The target is a nucleotidyltransferase domain-containing protein from Catalinimonas.

Target sequence: MKIHNNIPQQVKEAVLALDSEAEVVLFGSQARGDSHEESDWDFLIISDKLAQKEEKRRLRSVLLDMELQDEVIISQIVMTPNEWKRSTGMPLYEEITNEGQWV

Starting nanobody, numbered sequentially: QVQLQESGGGLVQAGGSLRLSCAASAADFGAAGMGWYRQAPGKERAAAAAAGLGGRTSAADSVKGRFTISRDNAKNTVYLQMNSLKPEDTAVYYCAAKWLGLGGKLYWGQGTQVTVSS

Predicted structure:
């Protein structure tokens, strides 16, 4: 089985193909560097378009294909820019700003 | 409103060092991604070093090992330590900042000239 080499870049490319103005941030153990073999790849995606129900479903389908191909688990949170702004002071905001990685 | 002011540029001999500073006037400096870009004569502006989220830093291959970006959130200031300078490092150096949720928009300083003589 081929070792997957760049999950963050592949996710970024897939997301930007659906919305070229989206922002993608890796967080969680993969961003901190304390992951193990079975750790999820956690992403925050900021996009007005991809937060819509139909577009979110399309994104999930693309990510599922990547999960199957590379045998990884990709977990995503999609927020609009306004939802991100309103998250100031909440735990996820702190985790992203202290530990996240722009992809 | 975001304002960035660079300082520390000047004329230096090859092999020398300079330290650039960028003072930021912004309410949420700690959550910003900060970077240094440079534009050599006749060339496009290009990234030289970046300080991203989570304390991560990066540098372009052409300056890796010679340039170090750092930041002091208490002073709202980002620095670029430039060592082992070469004539090809001659450029206008710009401080830049961005925040998540603004569509990747970069805010720019006015620039500071660095000239490296042989």
């Amino acid at each position: 089985m081929k070792i997957h080499n760049n999950i963050p870049q592949q996710v970024k490319e897939a997301v930007l193909a659906l919305d070229s103005e989206a922002e993608v941030v890796l967080f969680g153990s993969q961003a901190r560097g304390d992951s193990h073999e079975e750790s999820d790849w956690d992403f925050l995606i900021i996009s007005d378009k991809l937060a819509q129900k139909e577009e979110k479903r399309r994104l999930r389908s693309v990510l599922l294909d990547m999960e199957l191909q590379d045998e990884v688990i990709i977990s995503q949170i999609v927020m609009t820019p306004n939802e991100w702004k309103r998250s100031t002071g909440m735990p996820l905001y702190e985790e992203i700003t202290n530990e996240g990685q722009w992809v | 409103q975001v304002q960035l002011q660079e300082s520390g540029g000047g004329l230096v001999q090859a092999g020398g060092s300079l330290r650039l500073s960028c003072a930021a006037s912004a309410a949420d400096f700690g959550a910003a991604g900060m970077g240094w870009y440079r534009q050599a004569p006749g060339k496009e502006r290009a990234a030289a070093a970046a300080a991203g989220l989570g304390g991560r830093t990066s540098a372009a291959d052409s300056v890796k090992g010679r340039f170090t970006i750092s930041r002091d959130n208490a002073k709202n200031t980002v620095y670029l330590q430039m060592n082992s300078l070469k004539p090809e490092d001659t450029a206008v150096y710009y401080c830049a900042a961005k925040w998540l949720g603004l569509g990747g928009k970069l805010y720019w300083g006015q620039g500071t000239q660095v000239t490296v003589s042989s």

All structures and binding outcomes here are computed predictions, untested by experiment.

Problem: Round 1 tries R56H + G101H. The binder's Arg56 hydrogen-bonds to the backbone of target Ala31, Glu99 and Gly100 and rests against Gln101, while its Gly101 makes a backbone hydrogen bond to target Glu23. Can histidines take over?

Solution: Predicted affinity is far lower, with no reliable pose. Histidine probably lacks arginine's reach and may crowd the glycine site. The start remains the running best.

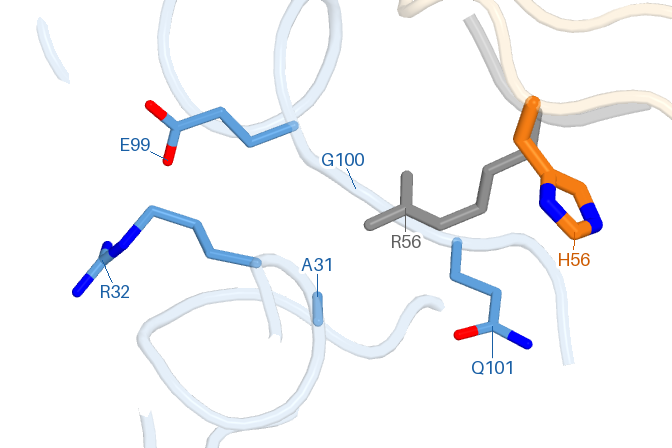
R56H near target Ala31, Glu99 and Gly100, with the old side chain gray, the new one orange and target residues blue. Throughout, dashed lines are the polar contacts of just the one model drawn; the text follows the consensus of the predictions, so the two can differ.

Problem: In CDR2, Leu53 lies against target Gly100 and Trp102, and Gly54 shares a backbone hydrogen bond with target Thr97. What does L53F + G54N do?

Solution: The pair is predicted to weaken binding greatly, leaving the docking uncertain. Added bulk may prevent the backbones from meeting.

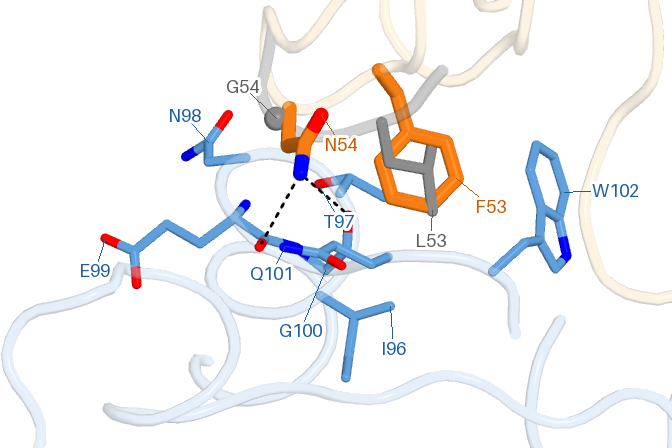
L53F + G54N near target Thr97, Gly100 and Trp102.

Problem: Gly30 and Met34 in CDR1 make no lasting contact, and Lys98 in CDR3 leans on target Trp102. How does G30R + M34V + K98R fare?

Solution: Predicted binding is improved, making this the running best. Arg30 forms a salt bridge with target Glu94 and lies along Thr97. Val34 stays uninvolved, Arg98 keeps the tryptophan contact, and the binder's Gly103 gains a backbone hydrogen bond to target Glu23. The salt bridge is a plausible cause, though it is not tested alone.

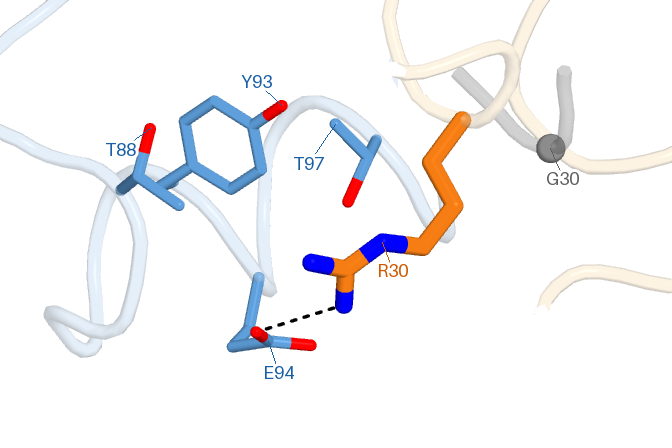
G30R near target Glu94 and Thr97.

Problem: The binder's Leu53 and Arg98 both touch target Trp102. What follows from L53D + R98S?

Solution: This is a much poorer predicted binder, with no dependable pose. Aspartate would be costly to bury against an aromatic ring, and serine is probably too short to cover it.

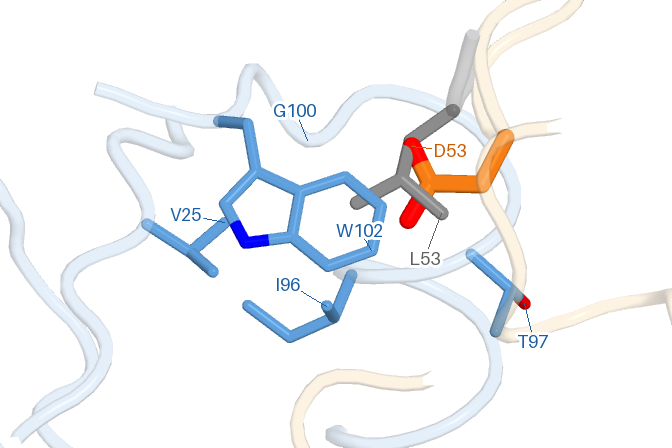
L53D near target Gly100 and Trp102.

Problem: Arg30 pairs with target Glu94 and touches Thr97, while Arg98 rests on target Trp102. Where does R30N + R98K land?

Solution: It comes out behind in the prediction. Lys98 still meets the tryptophan, but Asn30 only grazes Thr97, so the missing salt bridge is the likelier cause.

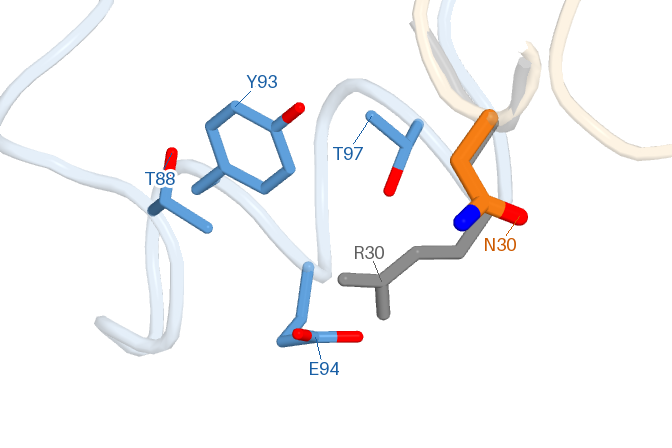
R30N near target Glu94 and Thr97.

Problem: Arg30 and the backbone of Gly101 engage target Glu94 and Glu23, respectively. What happens with R30D + G101N?

Solution: Predicted binding is sharply reduced, and no clear pose emerges. Aspartate could repel Glu94, while asparagine may distort a loop shape that needs glycine.

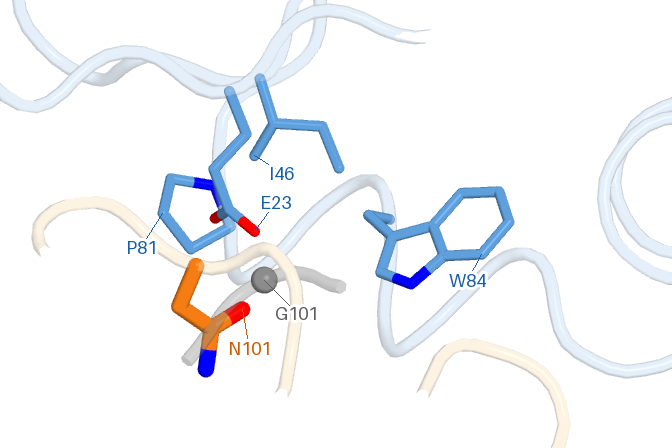
G101N near target Glu23 and Trp84.

Problem: Arg56 bonds to the target's backbone, and Gly101 to target Glu23. What is the effect of R56L + G101N?

Solution: Predicted affinity is much lower, and the placement is unreliable. Leucine's side chain cannot donate hydrogen bonds, though either mutation could be responsible.

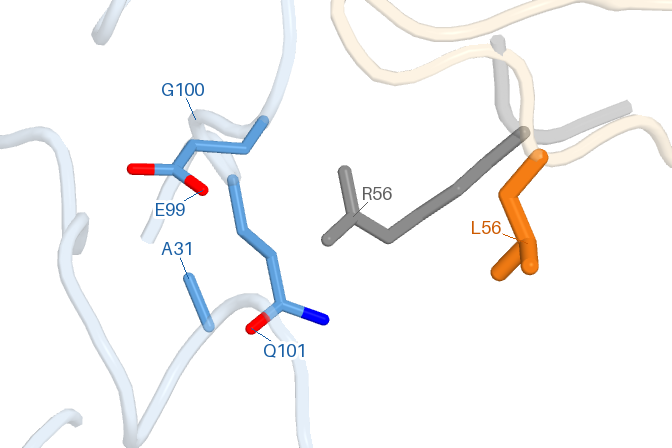
R56L near target Ala31, Glu99 and Gly100.

Problem: The binder's Ala31 brushes target Trp84, Tyr93, Thr97 and Trp102, and Arg56 holds the target's backbone. How does A31V + R56L compare?

Solution: It comes out far behind in the prediction. Val31 settles against target Tyr93, but Leu56 makes no stable contact. With Gly101 intact this time, the case for arginine at 56 grows, although valine may share the blame.

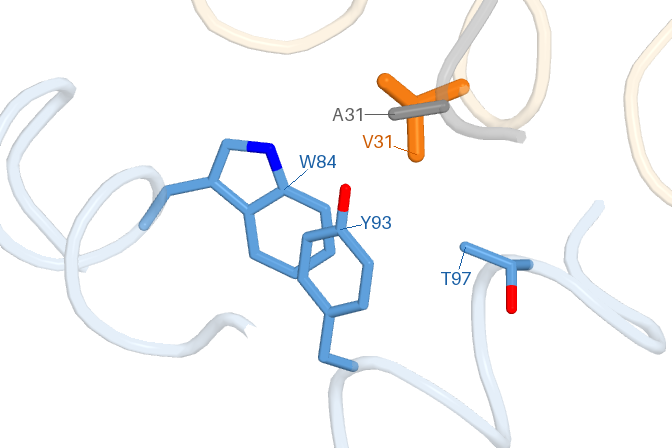
A31V near target Trp84, Tyr93 and Thr97.

Problem: Arg30 engages target Glu94 and Thr97. In CDR3, Trp99 skims target Glu23 and Trp102, and Leu102 skims Glu23. What comes of R30I + W99F + L102G?

Solution: Predicted binding is reduced. Phe99 stays marginal, and Gly102 gains a backbone hydrogen bond to target Glu23. Ile30 keeps the Thr97 contact without the salt bridge, again suggesting that the charge matters.

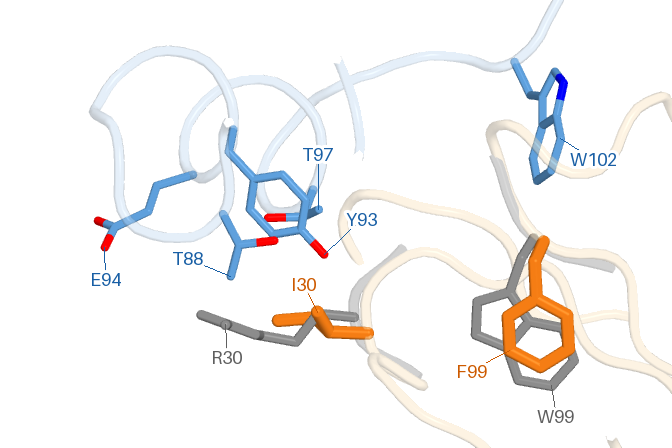
R30I + W99F near target Glu94, Thr97 and Trp102.

Problem: Arg30 bridges to target Glu94, while Leu102 hardly reaches target Glu23. What does R30G + L102H bring?

Solution: It is predicted to weaken binding severely, with no trustworthy pose. The starting design docks with Gly30, so the lost bridge seems an incomplete explanation, and His102 may contribute.

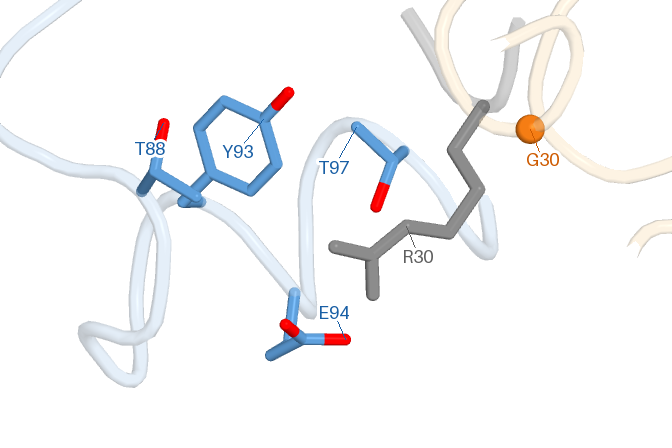
R30G near target Glu94 and Thr97.

Problem: Gly101 hydrogen-bonds to target Glu23, which the binder's Leu102 and Gly104 only graze. How does G101Y + L102N + G104R turn out?

Solution: The variant is a far poorer predicted binder and finds no convincing pose. Large side chains may crowd this glycine-rich loop, despite arginine's possible attraction to the glutamate.

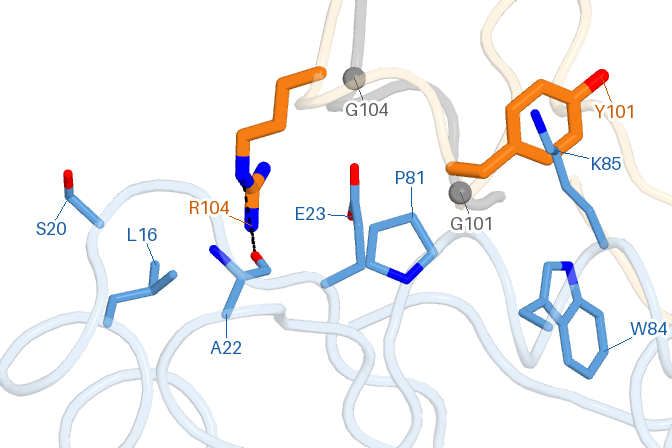
G104R + G101Y near target Glu23, Pro81 and Trp84.

Problem: The binder's Gly55 and Leu106 have no persistent contacts, and Gly104 brushes target Glu23. Does G55F + G104S + L106E matter?

Solution: Predicted affinity is higher, and this becomes the running best. None of the new residues touches the target steadily, but the binder's Leu53 now meets target Val25, and Arg56 lies against target Glu99. The loops may settle differently, though the contacts give no direct explanation.

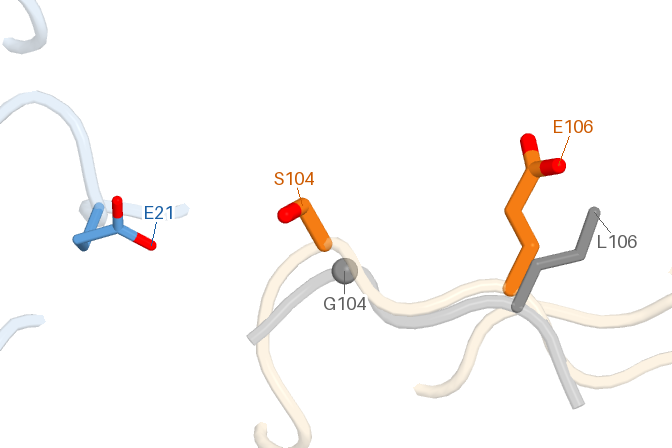
G104S + L106E near target Glu21.

Problem: Leu102 grazes target Glu23, and Ser104 has no regular partner. What does L102G + S104G do?

Solution: It comes out ahead in the prediction and is carried forward. Both glycines only skim target Glu23. The binder's Leu100 and Gly103 lose their contacts with that residue, and Arg56 loses its packing on target Glu99, so the contacts do not explain the gain.

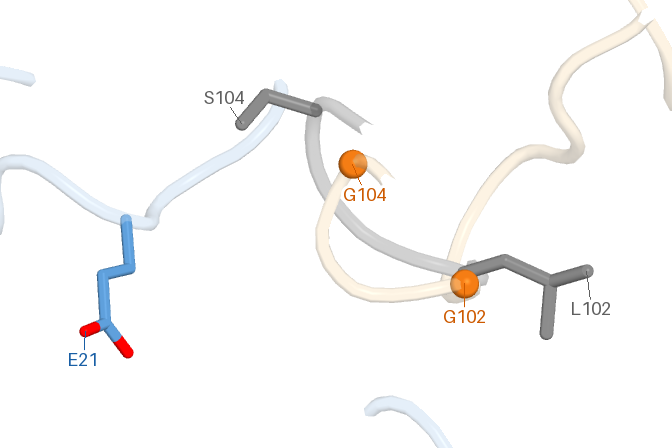
L102G + S104G near target Glu21.

Problem: Arg30 pairs with target Glu94, the binder's Ala31 lightly touches Tyr93 and its neighbors on the target, and Arg98 covers target Trp102. How does R30I + A31I + R98S fare?

Solution: Predicted binding is greatly reduced, and the pose is uncertain. Ile30 still allows docking in round 9, which points to crowding at 31 or lost packing at 98 as a further cost.

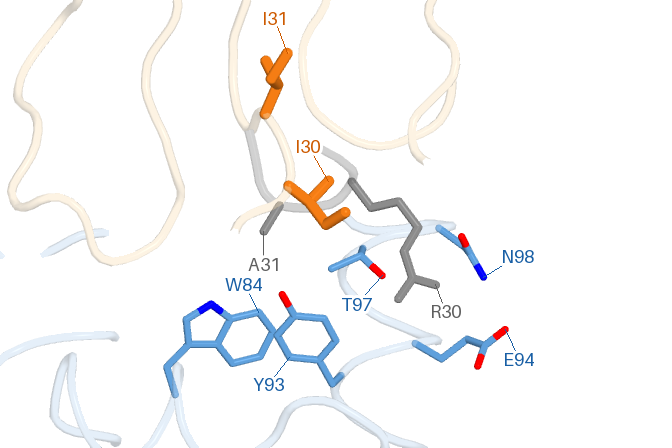
R30I + A31I near target Tyr93, Glu94 and Thr97.

Problem: The binder's Gly33 just reaches target Trp102, and Phe55 now brushes target Asn98. What follows from G33D + F55M?

Solution: Predicted affinity is far lower, with no credible pose. A carboxylate pressed against the tryptophan seems the likelier cause, since position 55 accepts both glycine and phenylalanine.

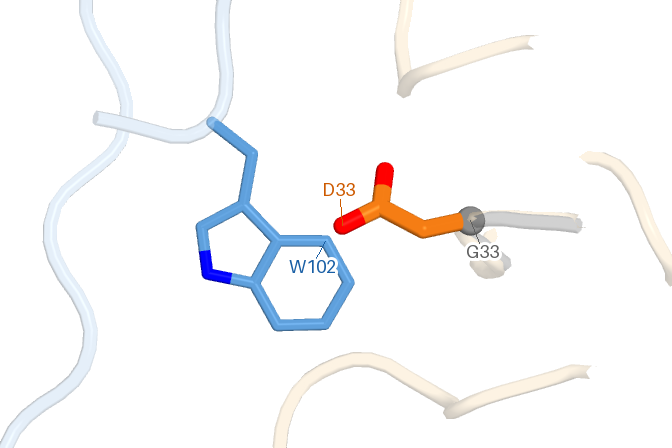
G33D near target Trp102.

Problem: Leu53 rests on target Gly100. Leu100 nestles against target Val25, Trp84 and Trp102, with a backbone hydrogen bond to Trp84. What happens with L53M + L100M?

Solution: The pair is predicted to weaken binding substantially. Met53 spreads over target Thr97, Gly100, Gln101 and Trp102, Met100 adds target Ile46 and Ile96, and Gly103 regains its bond to target Glu23. However, Met100 lacks the Trp84 hydrogen bond, Gly54 loses its bond to target Thr97, and Arg56 loses those to target Glu99 and Gly100. The longer side chains may gain packing by displacing these bonds.

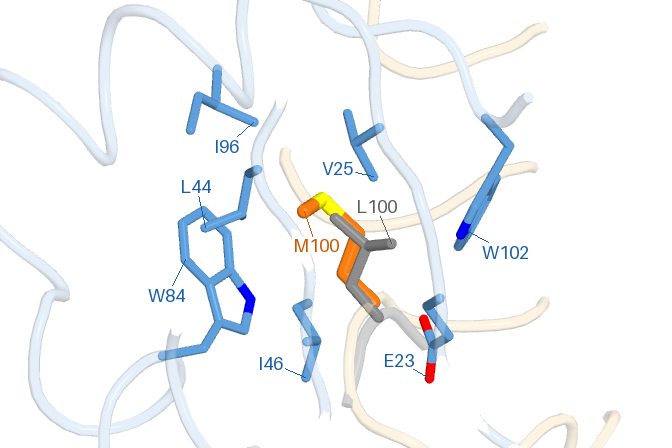
L100M near target Val25, Ile46, Trp84, Ile96 and Trp102.

The best design overall comes from round 13. It carries G30R + M34V + G55F + K98R + L102G + L106E and is a far better predicted binder than the start.

Final sequence: QVQLQESGGGLVQAGGSLRLSCAASAADFRAAGVGWYRQAPGKERAAAAAAGLGFRTSAADSVKGRFTISRDNAKNTVYLQMNSLKPEDTAVYYCAARWLGGGGKEYWGQGTQVTVSS

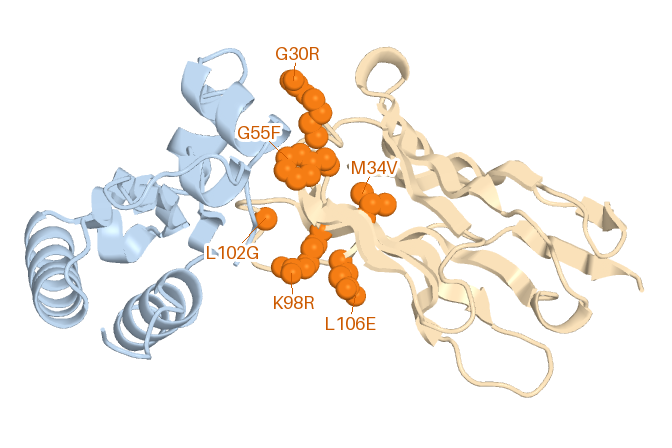
The final complex, with the target pale blue, the binder pale orange and side chains that differ from the start as orange spheres.

The predictions favor a binder that covers the target's hydrophobic patch and surrounds it with polar contacts. Leu100 sits against target Val25, Trp84 and Trp102, Leu53 against target Gly100, and a long side chain, arginine or lysine, at 98 against target Trp102. Arginine suits position 30, opposite target Glu94, and position 56, where it reaches the backbone of target Ala31, Glu99 and Gly100. Gly54 and Gly101 supply backbone hydrogen bonds to target Thr97 and Glu23, and Asp28, never mutated, bonds to target Tyr93.

The predictions disfavor replacing Arg30 or Arg56, shortening position 98 to serine, placing acidic residues near target Trp102 or Glu94, and enlarging positions 31, 54 or 101. Extra packing that costs hydrogen bonds also fares poorly. Because every round combines mutations, these preferences for individual positions remain inferences.